Scientist: What surface does this minibinder cover on its target, a DUF4440 domain-containing protein from candidate bacterial phyla?

The target is: MKDEKWGEVLDRILTNFKVLSREQTKEGVSDIETLIFEAPIGKIKMVRTVKPVVLDKKIIGAHRRGKSAAQYEYIYSPDEKSSTLAVYREVGGEWEAVDADNLIK

The starting binder is: QEEEEEEEEEEIIEILIELIMSAYRRLKRIERRSGGPFFRRIARRILDILQYLFLYLLLREVQEDQ

Here is the predicted structure of the unmutated complex.
Amino acid sequence: MKDEKWGEVLDRILTNFKVLSREQTKEGVSDIETLIFEAPIGKIKMVRTVKPVVLDKKIIGAHRRGKSAAQYEYIYSPDEKSSTLAVYREVGGEWEAVDADNLIK
Amino acid sequence: QEEEEEEEEEEIIEILIELIMSAYRRLKRIERRSGGPFFRRIARRILDILQYLFLYLLLREVQEDQ
Repeated sequence: MKDEKWGEVLDRILTNFKVLSREQTKEGVSDIETLIFEAPIGKIKMVRTVKPVVLDKKIIGAHRRGKSAAQYEYIYSPDEKSSTLAVYREVGGEWEAVDADNLIK
Repeated sequence: QEEEEEEEEEEIIEILIELIMSAYRRLKRIERRSGGPFFRRIARRILDILQYLFLYLLLREVQEDQ
């Protein structure tokens, strides 16, 4: 999902639902946006993760005798991004994953 | 040609989302202005259905984008 599309979705949610929480965090190279809002089926949490596309993966560490830890350097695209969106609903105080197939019963 | 049909389907889904959200906003204003509990309750039920359809279309769009 591109940033422009997410912005449209976000605006529609902010305008038409009661938004309970909106947070943005960064974990390593990933940008994470979490949105919680009220819906007729309960609370919905949307988690969008955006990270640069991995172009290459290099092994930069040497293995030591008796101890082994491969070290990696990732080469990221300067302009290509990969995004995922996970959607959950609150059931019994826990978040359960939802998709289009299990949303409509 | 078949890929062109998929692109047209996505455009139709986006138009449907826009229409549903427009209808939702209009009905929300009517609910706020309704003086009787009967009309307010009916408006609320229709609003719930519209919100449910919006979530469905949104999730479908996300799954197709992934």

Colleague: It is a largely hydrophobic patch of helices, strands and loops, with some charged and polar residues. The starting binder has no reliable placement there. All the complexes are modeled, so structures and binding outcomes alike are predictions rather than measurements.

Scientist: Does swapping binder Met21 to Glu match, exceed or fall short of the start?

Colleague: It exceeds it in predicted binding and becomes the incumbent, our best design so far. The binder now settles into place, with Glu21 in its first helix forming a salt bridge to target Arg12 and a hydrogen bond to target Asn16. A carboxylate probably suits these polar partners better than methionine does.

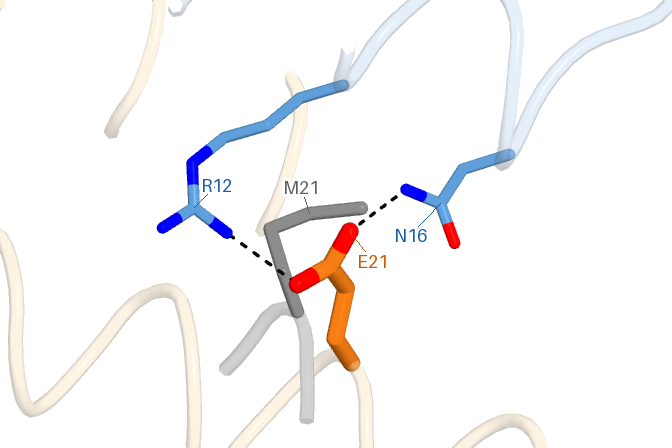
Met21 to Glu beside target Arg12 and Asn16, with the old side chain gray, the new one orange and target residues blue. Throughout, dashed lines are the polar contacts of just the one model drawn; some don't hold up in repeat predictions, and the text doesn't count them.

Scientist: What does Asp65 to Glu do to affinity?

Colleague: Predicted affinity stays about level, so the incumbent stands. Late in the second helix, Asp65 grazes target Met1, Lys2 and Lys5. The longer glutamate rests against Lys5, without evident benefit.

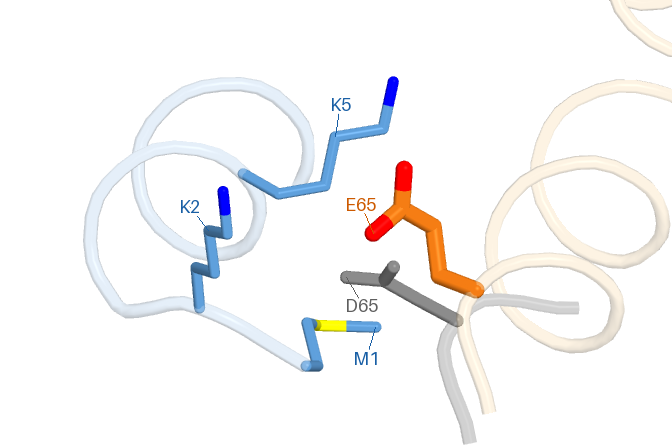
Asp65 to Glu, with target Met1, Lys2 and Lys5.

Scientist: What's the likely effect of Leu59 to Asn?

Colleague: A predicted loss in binding. Leu59, in the second helix, nestles against target Met46, Val87, Ala100 and Leu103. With asparagine the binder's placement becomes uncertain, plausibly because burying a polar amide among nonpolar groups is costly.

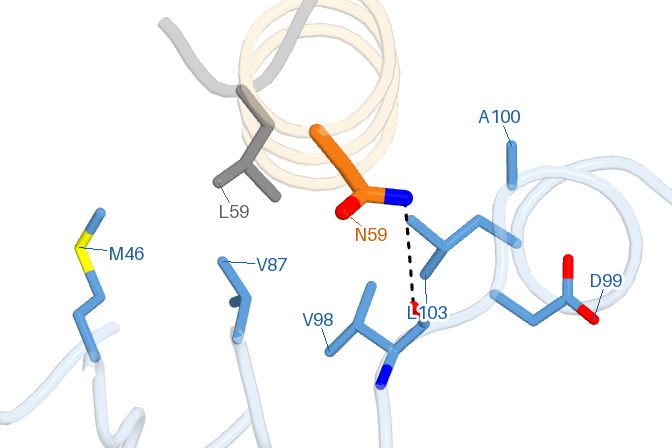
Leu59 to Asn, with target Met46, Val87, Ala100 and Leu103.

Scientist: Is the binder improved by Leu58 to Glu?

Colleague: It appears not; modeled binding worsens. Leu58 lies against target Arg12, yet glutamate, which might pair with arginine, leaves no dependable complex. This position seems to need nonpolar packing more than an opposite charge.

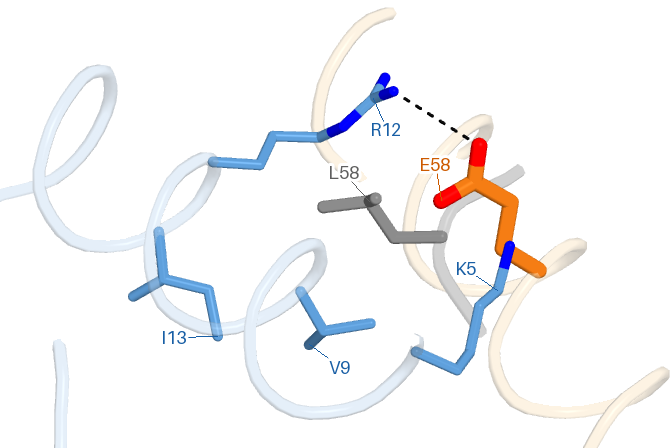
Leu58 to Glu, with target Val9, Arg12 and Ile13.

Scientist: If we introduce Gln51 to Thr with Leu59 to Asn, should we expect improvement?

Colleague: No, expect a decline. In the second helix, Gln51 hydrogen-bonds to the backbone of target Asn16 and touches Phe17 and Pro40, while binder Leu59 covers its nonpolar patch. The variant has no clear docking position. Asn59 already does that alone, so threonine's share is unknown.

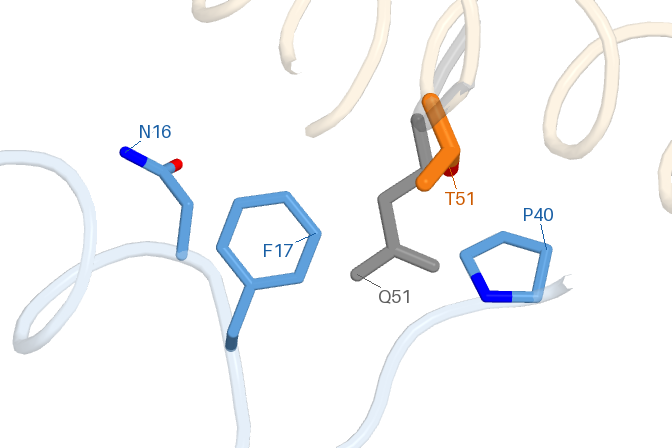
Gln51 to Thr, laid onto the incumbent's pose, with target Asn16, Phe17 and Pro40.

Scientist: Does Arg60 to Lys disrupt association with the target?

Colleague: No, computed association is essentially unaffected, and we keep arginine. Arg60 skims target Ala100 from the second helix, and lysine sits against it. Both are long and positive, which may make them interchangeable here.

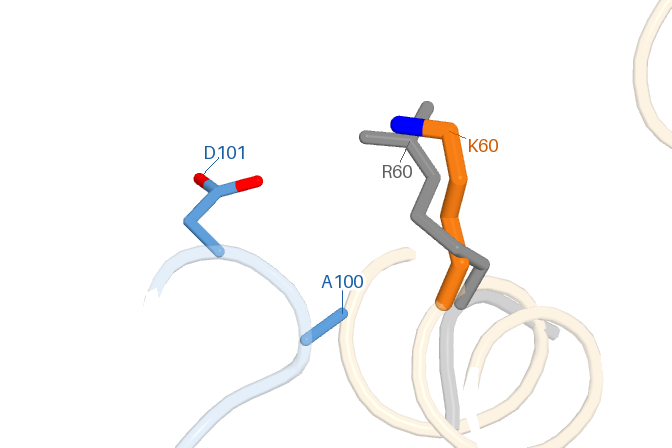
Arg60 to Lys, with target Ala100 and Asp101.

Scientist: How does Leu59 to Glu with Glu61 to Arg compare with the incumbent?

Colleague: It falls far short in predicted binding. No convincing complex remains. Glu59 would bring a charge into leucine's hydrophobic site, and Arg61 would put a positive charge by target Lys5, which Glu61 touches. Either could hurt.

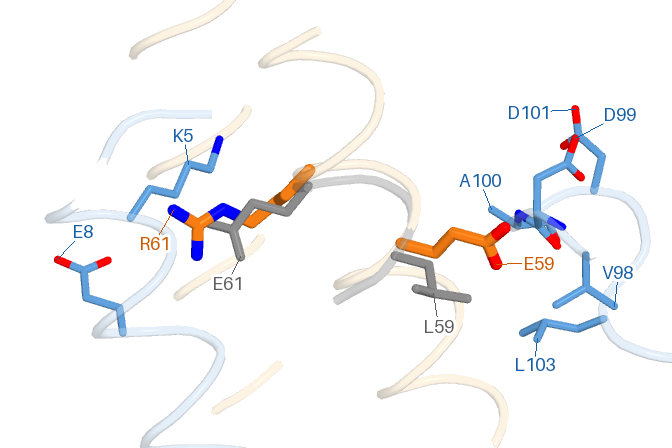
Leu59 to Glu and Glu61 to Arg, laid onto the incumbent's pose, with target Lys5, Ala100 and Leu103.

Scientist: What does Leu55 to Ile do to affinity?

Colleague: It reduces predicted affinity. Leu55, in the second helix, fits against target Phe37, Ile44 and Leu103. Isoleucine is similarly greasy but branches nearer the backbone, and the binder loses its defined placement, suggesting that shape matters here.

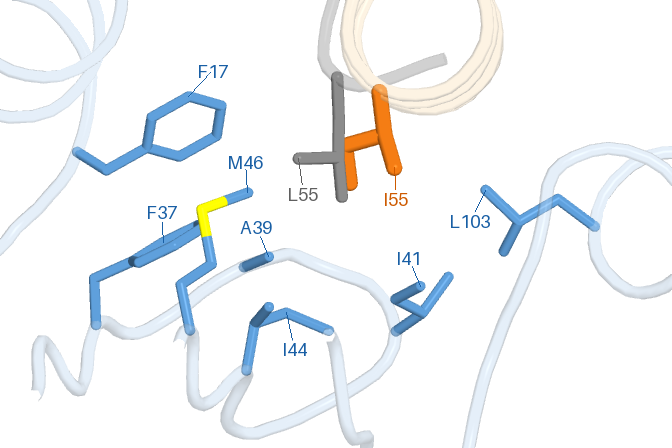
Leu55 to Ile, with target Phe37, Ile44 and Leu103.

Scientist: What's the likely effect of Tyr24 to Ile with Asp65 to Ala?

Colleague: A large predicted gain, making this the incumbent. In the first helix, Tyr24 has no consistent target contact, and isoleucine only brushes target Asn16. Ala65 keeps aspartate's faint contact with target Met1 and Lys5, but not Lys2. These contacts don't explain the gain, and neither swap can take sole credit.

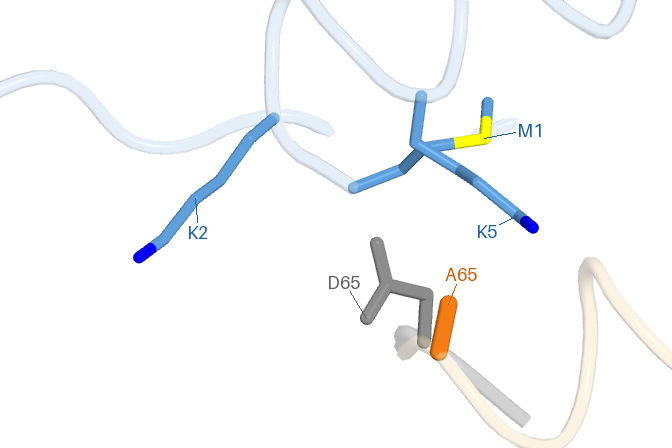
Asp65 to Ala, with target Met1, Lys2 and Lys5.

Scientist: Is the binder improved by Tyr52 to Phe with Val62 to Ile?

Colleague: It appears not; predicted binding hardly changes, and neither second-helix swap is kept. Phe52 retains tyrosine's contacts with target Leu103 and Ile104 and adds Ile41. Ile62, like valine, meets target Met1, Val9 and Leu85. Binder Leu59 also reaches target Asp99, but the nonpolar packing looks much the same.

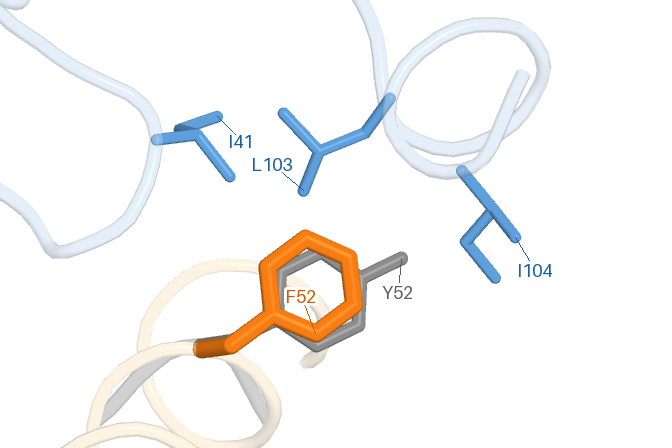
Tyr52 to Phe, with target Ile41, Leu103 and Ile104.

Scientist: Should we expect improvement from Glu18 to Asp with Leu55 to Met?

Colleague: No, expect weaker binding. In the first helix, Asp18 makes a salt bridge with target Arg12, which Glu18 scarcely reaches. Met55 keeps target Phe37 but trades Ile44 and Leu103 for Phe17. Binder Tyr52, Tyr56 and Gln63 gain contacts, while Asp48 loses target Pro40. Losing leucine's fit may outweigh the additions, though neither swap is isolated.

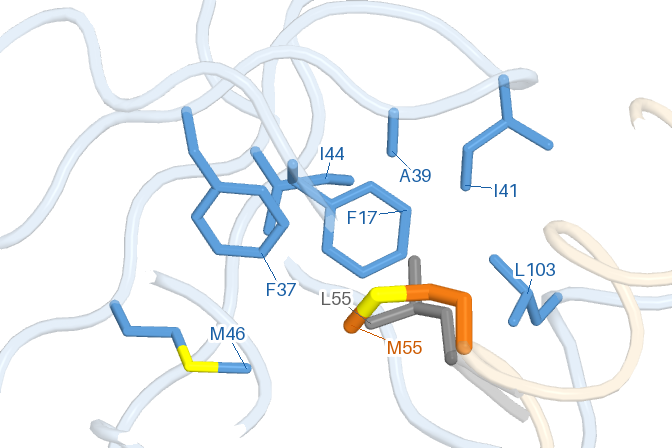
Leu55 to Met, with target Phe17, Phe37, Ile44 and Leu103.

Scientist: Does Gln51 to Val disrupt association?

Colleague: Yes, severely, in the predictions. Valine still touches target Phe17 and Pro40 but cannot hydrogen-bond to the Asn16 backbone. Binder Asp48 also loses target Pro40, while binder Gln63 gains target Ala100. The missing hydrogen bond is a likely cause.

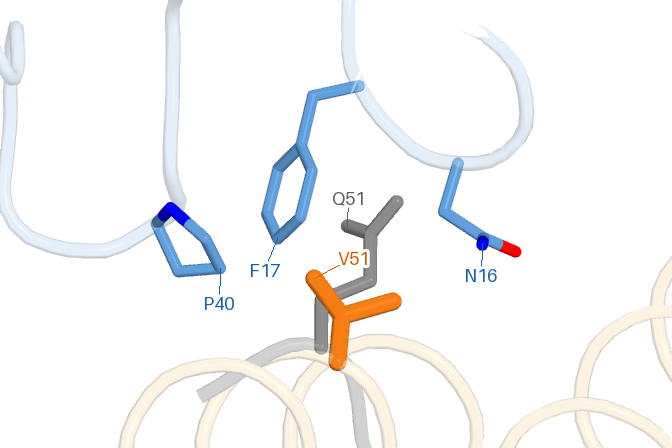
Gln51 to Val, with target Asn16, Phe17 and Pro40.

Scientist: Does Ile24 to Glu with Leu55 to Tyr match, exceed or trail the incumbent?

Colleague: It trails far behind in modeled binding. Ile24 only brushes target Asn16, whereas binder Leu55 sits among hydrophobic side chains, and the variant finds no settled position. Tyrosine may be too bulky there, though Glu24 could contribute.

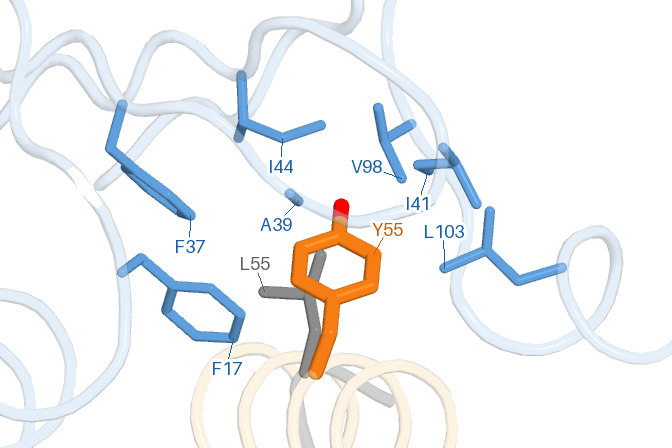
Leu55 to Tyr, with target Phe37, Ile44 and Leu103.

Scientist: What does binder Ile17 to Met do to affinity?

Colleague: It raises predicted affinity greatly, giving a new incumbent. Both side chains lean on target Arg12 from the first helix. Elsewhere, binder Tyr52 gains a hydrogen bond to the backbone of target Leu103, and binder Tyr56 meets target Ile104. Flexible methionine may let the whole binder seat better.

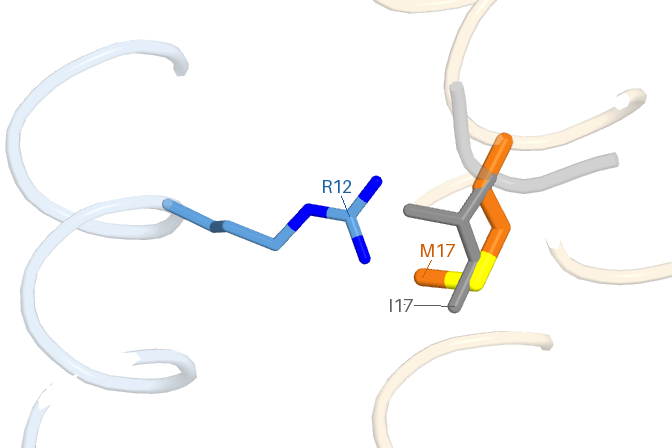
Ile17 to Met, with target Arg12.

Scientist: What's the likely effect of Val62 to Ile alone?

Colleague: No real change is predicted, so valine stays. Both touch target Met1, Val9 and Leu85, and binder Tyr56 picks up target Leu103. The site seems to tolerate an extra carbon without rewarding it.

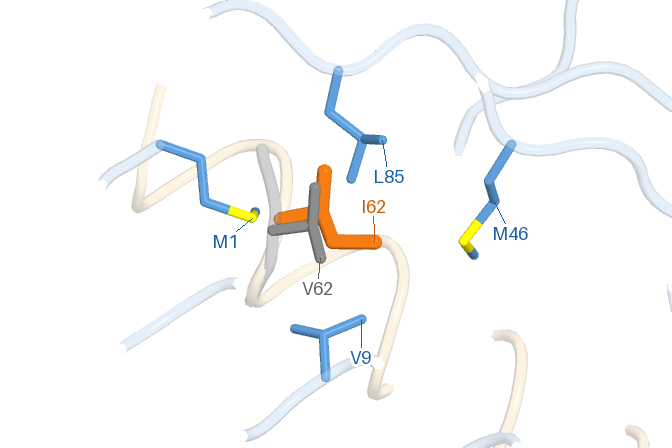
Val62 to Ile, with target Met1, Val9 and Leu85.

Scientist: Is the binder improved by Phe54 to Gln with Leu58 to Tyr?

Colleague: It appears not; computed binding is far worse. In the incumbent's second helix, Phe54 covers target Arg12, Asn16 and Phe17, and binder Leu58 now contacts target Val9 and Ile13. The variant cannot be placed reliably, perhaps from losing one ring's packing, crowding in another ring, or both.

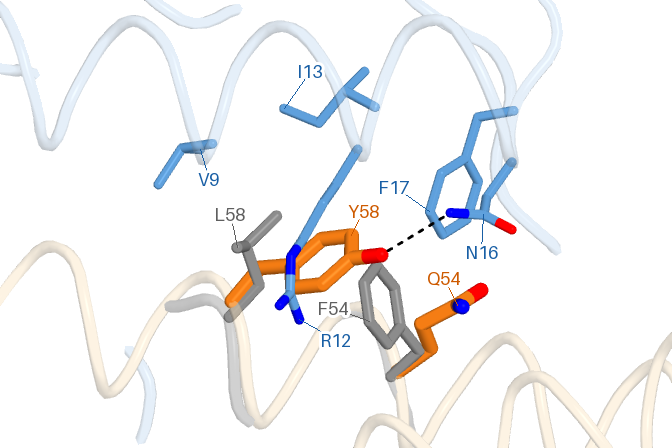
Phe54 to Gln and Leu58 to Tyr, with target Val9, Arg12, Ile13, Asn16 and Phe17.

Scientist: If we introduce Leu55 to His with Tyr56 to Phe, should we expect improvement?

Colleague: No, expect a steep decline. Leu55 contacts target Phe37, Ile44 and Leu103, and binder Tyr56 contacts target Ala100 and Ile104, but the variant has no trustworthy arrangement. Polar histidine in a greasy site is the likelier cause, though Phe56 is never seen alone.

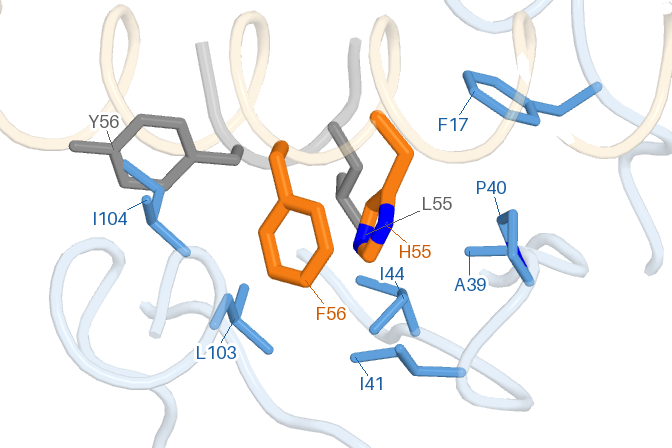
Leu55 to His and Tyr56 to Phe, with target Ile44, Leu103 and Ile104.

Scientist: Which design comes out best overall?

Colleague: The one carrying Ile17 to Met, Met21 to Glu, Tyr24 to Ile and Asp65 to Ala. It is predicted to bind far better than the start, with a confidently modeled interface.

Its sequence is: QEEEEEEEEEEIIEILMELIESAIRRLKRIERRSGGPFFRRIARRILDILQYLFLYLLLREVQEAQ

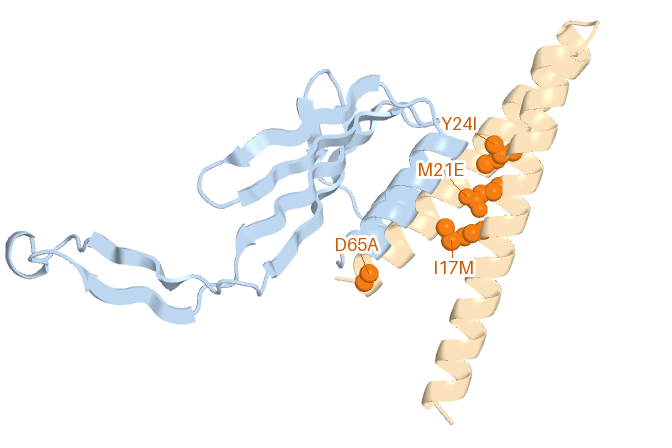
The final complex, with the target pale blue, the binder pale orange and side chains that differ from the start as orange spheres.

Scientist: So what does this target want from a binder?

Colleague: The predictions favor a nonpolar face on the binder's second helix, with leucines at 55, 58 and 59, aromatic rings at 52, 54 and 56, and valine or isoleucine at 62. Beside it, they favor Gln51 bonding to the backbone of target Asn16. In the first helix they favor Glu21 pairing with target Arg12 and Asn16, and methionine at 17 against that arginine. Binder Ile24 and Ala65 are favored together, for unclear reasons.

They argue against polar or charged replacements at 58 and 59, removing the hydrogen bond at 51, and reshaping Leu55, where even isoleucine fares worse.